# A nanobody against a DUF4180 protein, side chain by side chain

Our target is a DUF4180 domain-containing protein from Bacteroidota: MQIKAHKVQNKEIAEIVSDEIILKTKDDALDLMGSLYYQGFEKIILHEKDISPSFFDLKSGFAGEVLQKFSNYRMQLAIVGDFEKYTSKALRDFIYECNKGKLVNFVSSVSFAID

Our binder is a nanobody, which starts with this sequence: EVQLVESGGGLVQPGGSLRLSCAASGRPISSFLVAWYRQAPGKGRELVAGIGVVGSLFYADSVKGRFTISRDNAKNTLYLQMNSLRPEDTAVYYCAAEDLYSTTGVRTSRLDLDYWGQGTLVTVSS

Predicted structure:
Amino acid sequence: MQIKAHKVQNKEIAEIVSDEIILKTKDDALDLMGSLYYQGFEKIILHEKDISPSFFDLKSGFAGEVLQKFSNYRMQLAIVGDFEKYTSKALRDFIYECNKGKLVNFVSSVSFAID
Amino acid sequence: EVQLVESGGGLVQPGGSLRLSCAASGRPISSFLVAWYRQAPGKGRELVAGIGVVGSLFYADSVKGRFTISRDNAKNTLYLQMNSLRPEDTAVYYCAAEDLYSTTGVRTSRLDLDYWGQGTLVTVSS
């Protein structure tokens, strides 16, 4: 796992670069968020390929718990990937609602994740 | 009740080494994100190093390669091995712990950890 730092208009953003899945469980997400929060980052960019598929199964509770903790720590999350491939109405509605705000965004590129 | 007690501070020459300890009681240290902070005279408190619940390590840039954070869950103790000490490392060093899993409120500061020790003074001087 490698951290690529971005600084945009005084916001410290951490892009996580990996060849392997790095968010296997909710605990991995909390540790990553906590470590980056205390290092001074305000936003985390993850790539969809590096996240366990269970995150995208809303019944797992994975996504809901992650969003709650990011909200508690006032951290932003952007997930870069191809989200049109998902067919679940619940997941598509969830992504649509998240994208109305800034807490968690699902975007097609790193440039959109930065702003 | 969670309590953190630091020890191992002292006077050391530049280039020397010290090992700080933080004995935790009340709850297992393995259930927290744990970190060392330091505060130099006239400065703000700053992160030195931390360990997440699943063991991820992180360091301030100023100490990378010189300091090593570790924990011993059986002894319920957090450590900071400080090598190649410099005068700018002179500070009061604090142990801190954060329960990432039971936090329900909004965090307002990077210093808003749940539990803090009293600090131990490290002086690096000729």

Let's look at the site, numbering each chain sequentially rather than by an antibody scheme. On the target, a helical stretch runs from Asp27 to Gln39, and a second patch includes Lys69, Asn72, Tyr73 and Arg74. The binder's CDR1 and CDR2 loops meet the first stretch, while its long CDR3 reaches both.

Every structure and outcome here is computed, and none comes from an assay. We compare each variant with the parent sequence, meaning the best design up to that point.

## CDR1 and the middle of the helix

We begin in CDR1, changing leucine 33 to arginine. Predicted binding by this variant trails that of the parent sequence. The leucine rests against the target's Gly34 and Tyr38, whereas the arginine touches Ser35 instead. A glycine leaves room on a helix surface, and a compact hydrophobic side chain probably fills it better than a long, charged one.

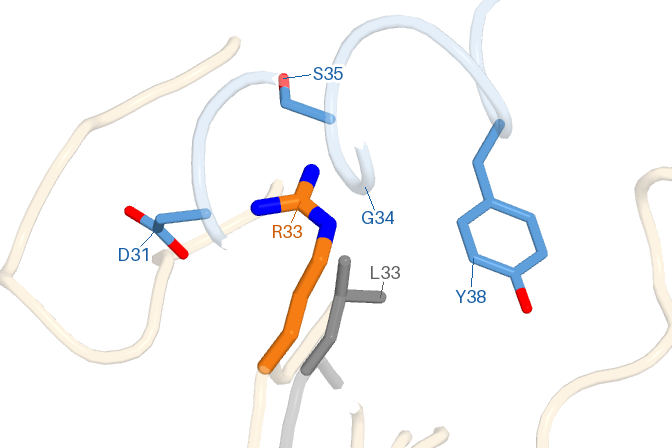
Leucine 33 to arginine, with the old side chain in gray, the new one in orange, and target residues including Gly34, Ser35 and Tyr38 in blue. Throughout, dashed lines are the polar contacts of just the one model drawn; some don't hold up in repeat predictions, and the text doesn't count them.

Now take two changes together: leucine 33 to serine and, in CDR2, valine 54 to histidine. Next to the parent sequence, this variant is predicted to bind far worse. The valine lies against the target's Asp31 and hydrogen bonds to it through the backbone. The variant cannot be placed reliably on the target, so we have no new contacts to compare, and we cannot divide the blame between the changes.

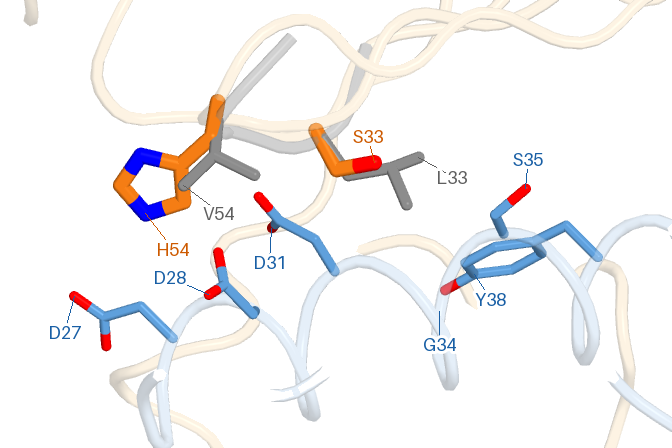
Leucine 33 to serine and valine 54 to histidine, with target Asp31, Gly34 and Tyr38.

What about leucine 33 to asparagine, alone? The prediction is a large step down from the parent sequence, again without a trustworthy bound structure. Asparagine is close to leucine in size but polar, which suggests that the spot by the target's Gly34 and Tyr38 needs a hydrophobic partner. The leucine stays.

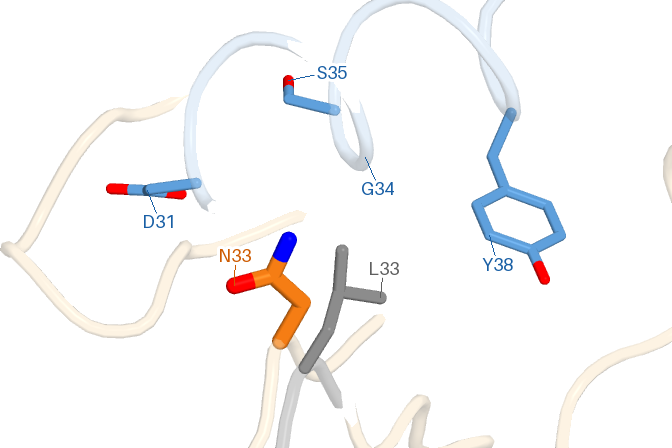
Leucine 33 to asparagine, with target Gly34 and Tyr38.

## CDR2 and the edge near the target's Arg74

In CDR2, we change phenylalanine 58 to threonine. This seems unfavorable to modelled binding. The ring lies across the target's Ser35 and Gln39; threonine hydrogen bonds to both but nestles only against Gln39. A backbone bond to the target's Lys69 also shifts from binder Thr103 to Ser102. New hydrogen bonds must compete with water, and they may not repay the loss of a broad ring.

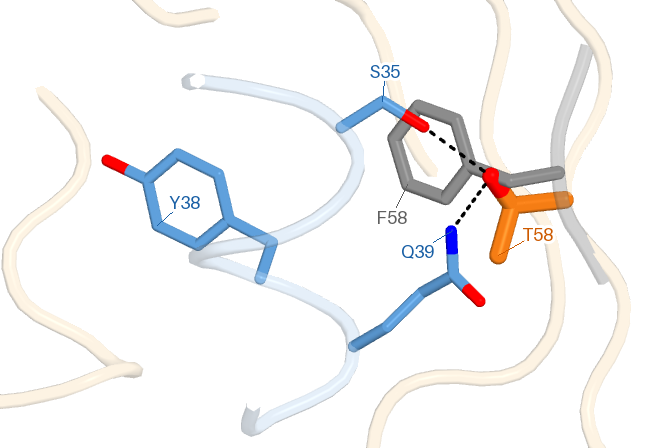
Phenylalanine 58 to threonine, with target Ser35, Tyr38 and Gln39.

Over in CDR3, consider valine 106 to glutamine. Computed binding resembles that of the parent sequence. The side chain trades contact with the target's Arg74 for Asn72, and binder Arg107 picks up contact with the target's Tyr37. It looks like an even exchange, and valine remains.

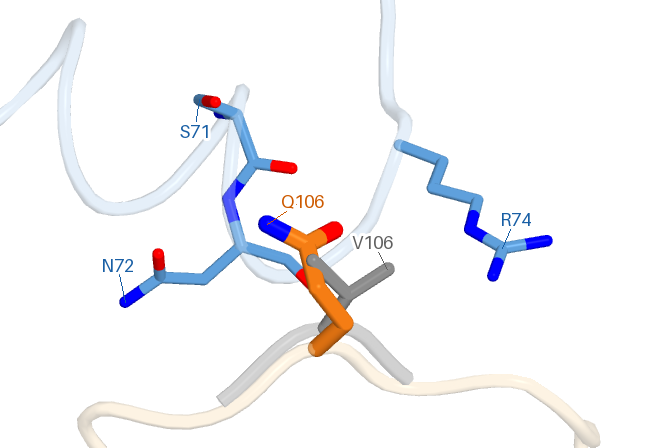
Valine 106 to glutamine, with target Asn72 and Arg74.

Back in CDR2, we change phenylalanine 58 to leucine. Compared with the parent sequence, this variant is expected to bind worse. Leucine still touches the target's Ser35 and Gln39, so the contacts alone don't explain the drop. Perhaps a flat ring covers that surface better than a branched chain.

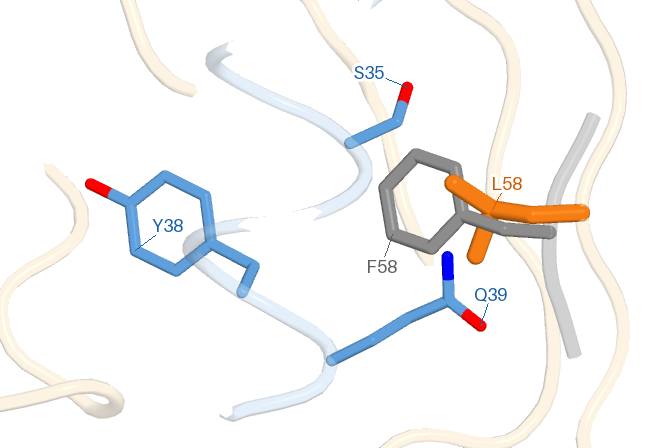
Phenylalanine 58 to leucine, with target Ser35, Tyr38 and Gln39.

In the same loop comes glycine 52 to lysine. The computed verdict is essentially no difference from the parent sequence. Glycine only grazes the target's Asp31, while lysine leans on Asp31 and Ser35. There is evidently room, but the cost of restraining a flexible side chain may cancel the added contact. We keep glycine.

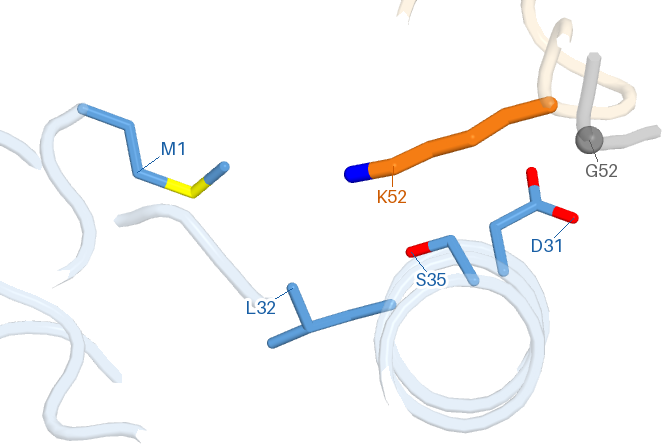
Glycine 52 to lysine, with target Asp31 and Ser35.

## The two ends of the helix

Next, in CDR3, is tyrosine 101 to arginine. Placed in the parent sequence, it appears favorable to predicted binding. Tyrosine sits against the target's Asp27 and Leu30. Arginine instead forms a salt bridge with Asp27 and a backbone hydrogen bond to the target's Lys69, while binder Gly105 gains a backbone bond to the target's Asn72. A positive charge plausibly suits this acidic end of the helix. Arg101 joins the parent sequence.

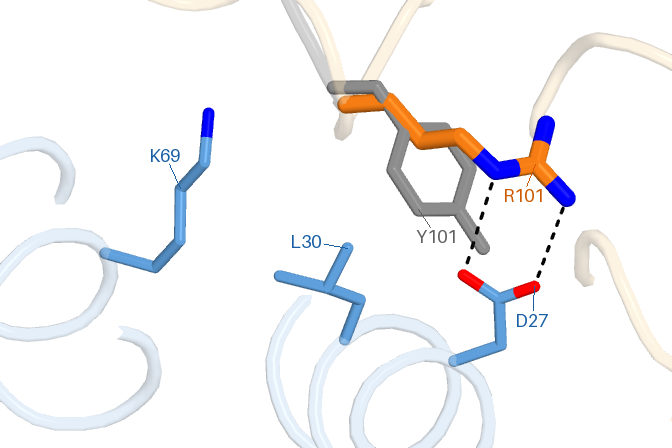
Tyrosine 101 to arginine, with target Asp27, Leu30 and Lys69.

We now pair phenylalanine 58 to tyrosine with a CDR3 change, arginine 110 to asparagine. Modelled binding falls short of the parent sequence's. Tyrosine preserves the contacts with the target's Ser35 and Gln39. Arginine hydrogen bonds to the target backbone at Tyr37 and Phe41 and touches Tyr37 and Gly40, whereas the shorter asparagine simply rests on Tyr37 and Tyr38. Those lost bonds are a reasonable suspect, but this variant isolates neither change.

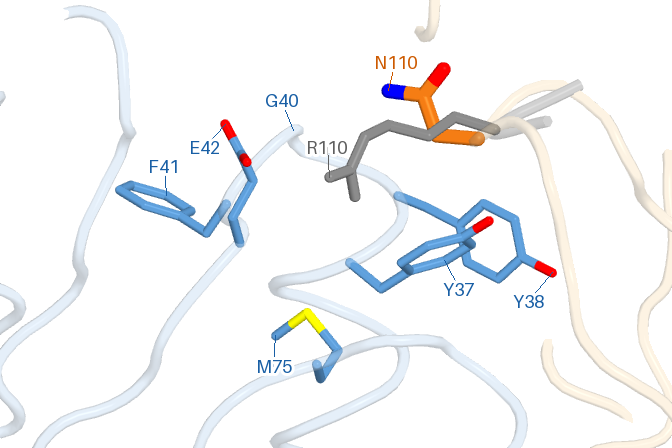
Arginine 110 to asparagine, with target Tyr37, Tyr38, Gly40 and Phe41.

Then we have phenylalanine 58 to asparagine. Beside the parent sequence, this variant is predicted to bind less well. Asparagine stays against the target's Gln39 and replaces the ring's contact at Ser35 with a hydrogen bond. Elsewhere, binder Ser56 and Gly105 lose their bonds to the target's Asp31 and Asn72, respectively. As with threonine, a small polar group seems a poor substitute for the ring.

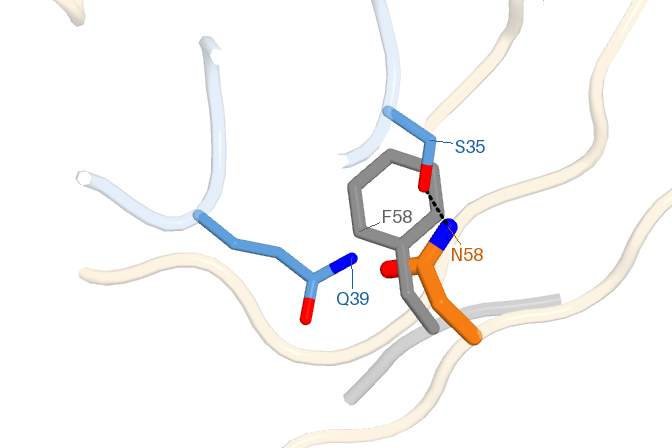
Phenylalanine 58 to asparagine, with target Ser35 and Gln39.

## The target's Tyr38 and Tyr73

In CDR3, we change glutamate 98 to aspartate. Here the prediction is an improvement on the parent sequence. Both acids touch and hydrogen bond to the target's Tyr38 and Tyr73, so their direct contacts don't explain the gain.

The surrounding loop does adjust. Binder Ser102 and Thr103 gain backbone bonds to the target's Lys69 and Asn72, respectively, while binder Arg101 and Thr103 lose theirs to Lys69. Shortening the side chain by one carbon may let CDR3 settle more comfortably. We carry Asp98 forward.

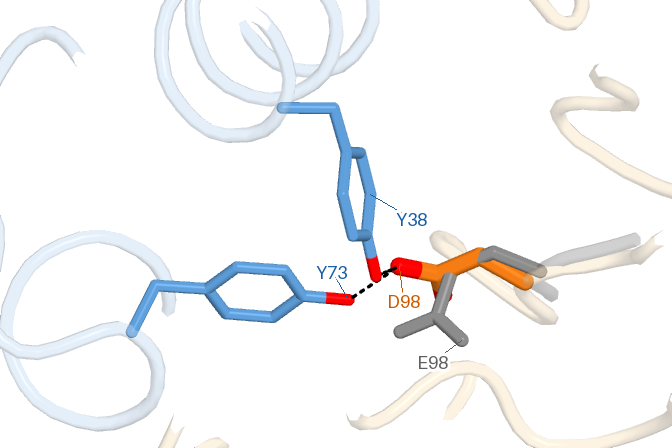
Glutamate 98 to aspartate, with target Tyr38 and Tyr73.

At the same position, we try aspartate 98 to tyrosine. This looks strongly unfavorable to computed binding. The new ring still touches both target tyrosines but hydrogen bonds to neither. Other contacts go too, including binder Thr103's bond to the target's Asn72 and binder Arg107's to the target's Tyr38. The likely lesson is that this spot suits a compact hydrogen bond acceptor much better than a bulky ring.

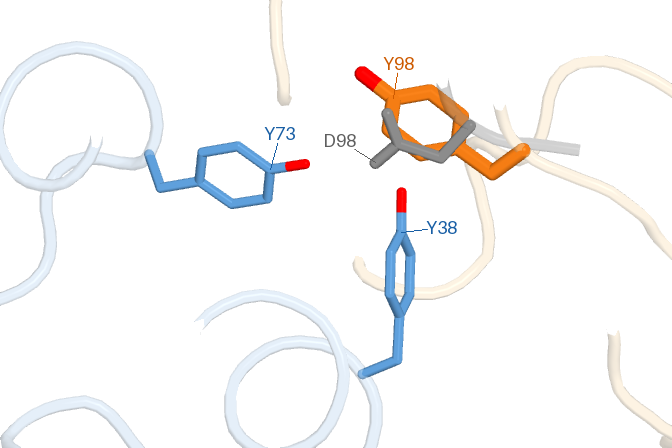
Aspartate 98 to tyrosine, with target Tyr38 and Tyr73.

## Nonpolar side chains in CDR2 and CDR3

Our next variant combines valine 53 to isoleucine in CDR2 with serine 102 to phenylalanine in CDR3. Its predicted binding surpasses that of the parent sequence. Isoleucine retains valine's contact and backbone bond with the target's Asp31, and also reaches Asp27. Phenylalanine gives up serine's backbone bond to the target's Lys69 and hardly brushes that residue.

Meanwhile, binder Arg101 and Thr103 regain their backbone bonds to Lys69, and Thr103 replaces binder Arg107 in bonding to the target's Tyr73. The benefit could come from fuller packing, the rearranged loop or both. Both changes enter the parent sequence.

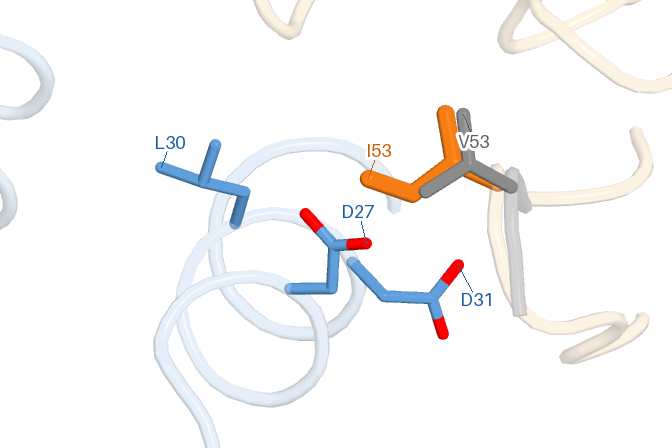
Valine 53 to isoleucine, with target Asp27, Leu30 and Asp31.

Now consider leucine 100 to arginine, in CDR3. Relative to the parent sequence, this variant is expected to bind far worse. Leucine spans the target's Leu30, Gly34 and Tyr73. Arginine keeps Leu30 and the backbone bond to the target's Lys69, but loses Gly34 and Tyr73, and binder Ile53 and Asp98 lose packing as well. A charge is probably hard to accommodate in this largely nonpolar patch.

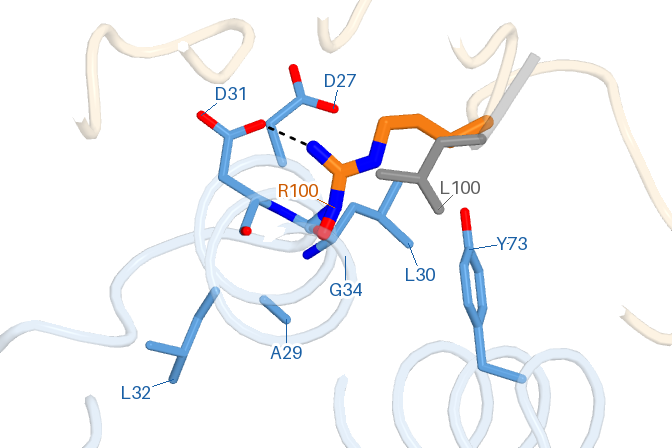
Leucine 100 to arginine, with target Leu30, Gly34 and Tyr73.

Also in CDR3, we combine valine 106 to isoleucine with leucine 113 to isoleucine. The computed result is about level with the parent sequence. Before and after, position 106 touches the target's Arg74 and position 113 its Tyr38. Similar side chains seem to do similar work here, and neither change is kept.

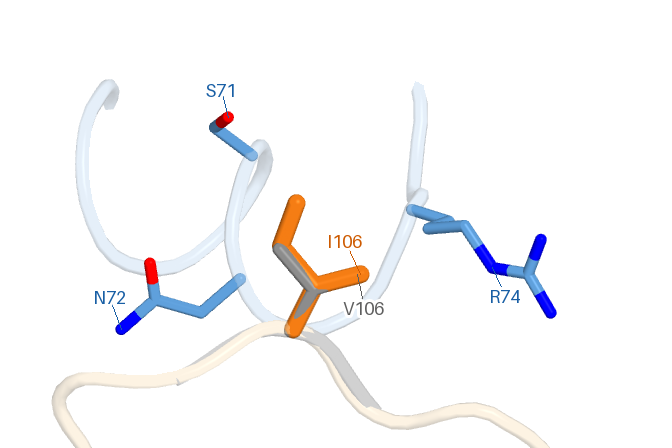
Valine 106 to isoleucine, with target Asn72 and Arg74.

## The whole interface

The best design carries tyrosine 101 to arginine, glutamate 98 to aspartate, valine 53 to isoleucine and serine 102 to phenylalanine. It is predicted to bind far better than the starting design, and its interface is modelled with confidence.

Here is its sequence: EVQLVESGGGLVQPGGSLRLSCAASGRPISSFLVAWYRQAPGKGRELVAGIGIVGSLFYADSVKGRFTISRDNAKNTLYLQMNSLRPEDTAVYYCAADDLRFTTGVRTSRLDLDYWGQGTLVTVSS

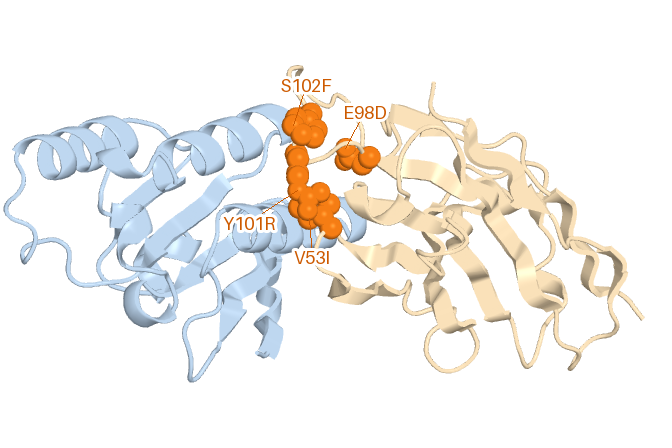
The final complex, with the target in pale blue, the binder in pale orange, and side chains that differ from the start as orange spheres.

So what does this target want from a binder? At the center, the predictions favor hydrophobic leucines at binder positions 33 and 100, covering the target's Gly34 and its neighbors. Around them, they favor phenylalanine's ring at 58, a short acid at 98 to bond with the target's Tyr38 and Tyr73, and arginine at 101 opposite the target's Asp27.

They also support isoleucine at binder position 53 with phenylalanine at 102, and keeping arginine at 110 to reach the target backbone, although that evidence comes only from paired changes. Positions 52, 106 and 113 tolerate the substitutions we have seen, without clear gain.

On the binder, the predictions argue against polar or charged replacements at 33, arginine at 100, a bulky ring at 98, and smaller, nonaromatic side chains at 58, even those that add hydrogen bonds.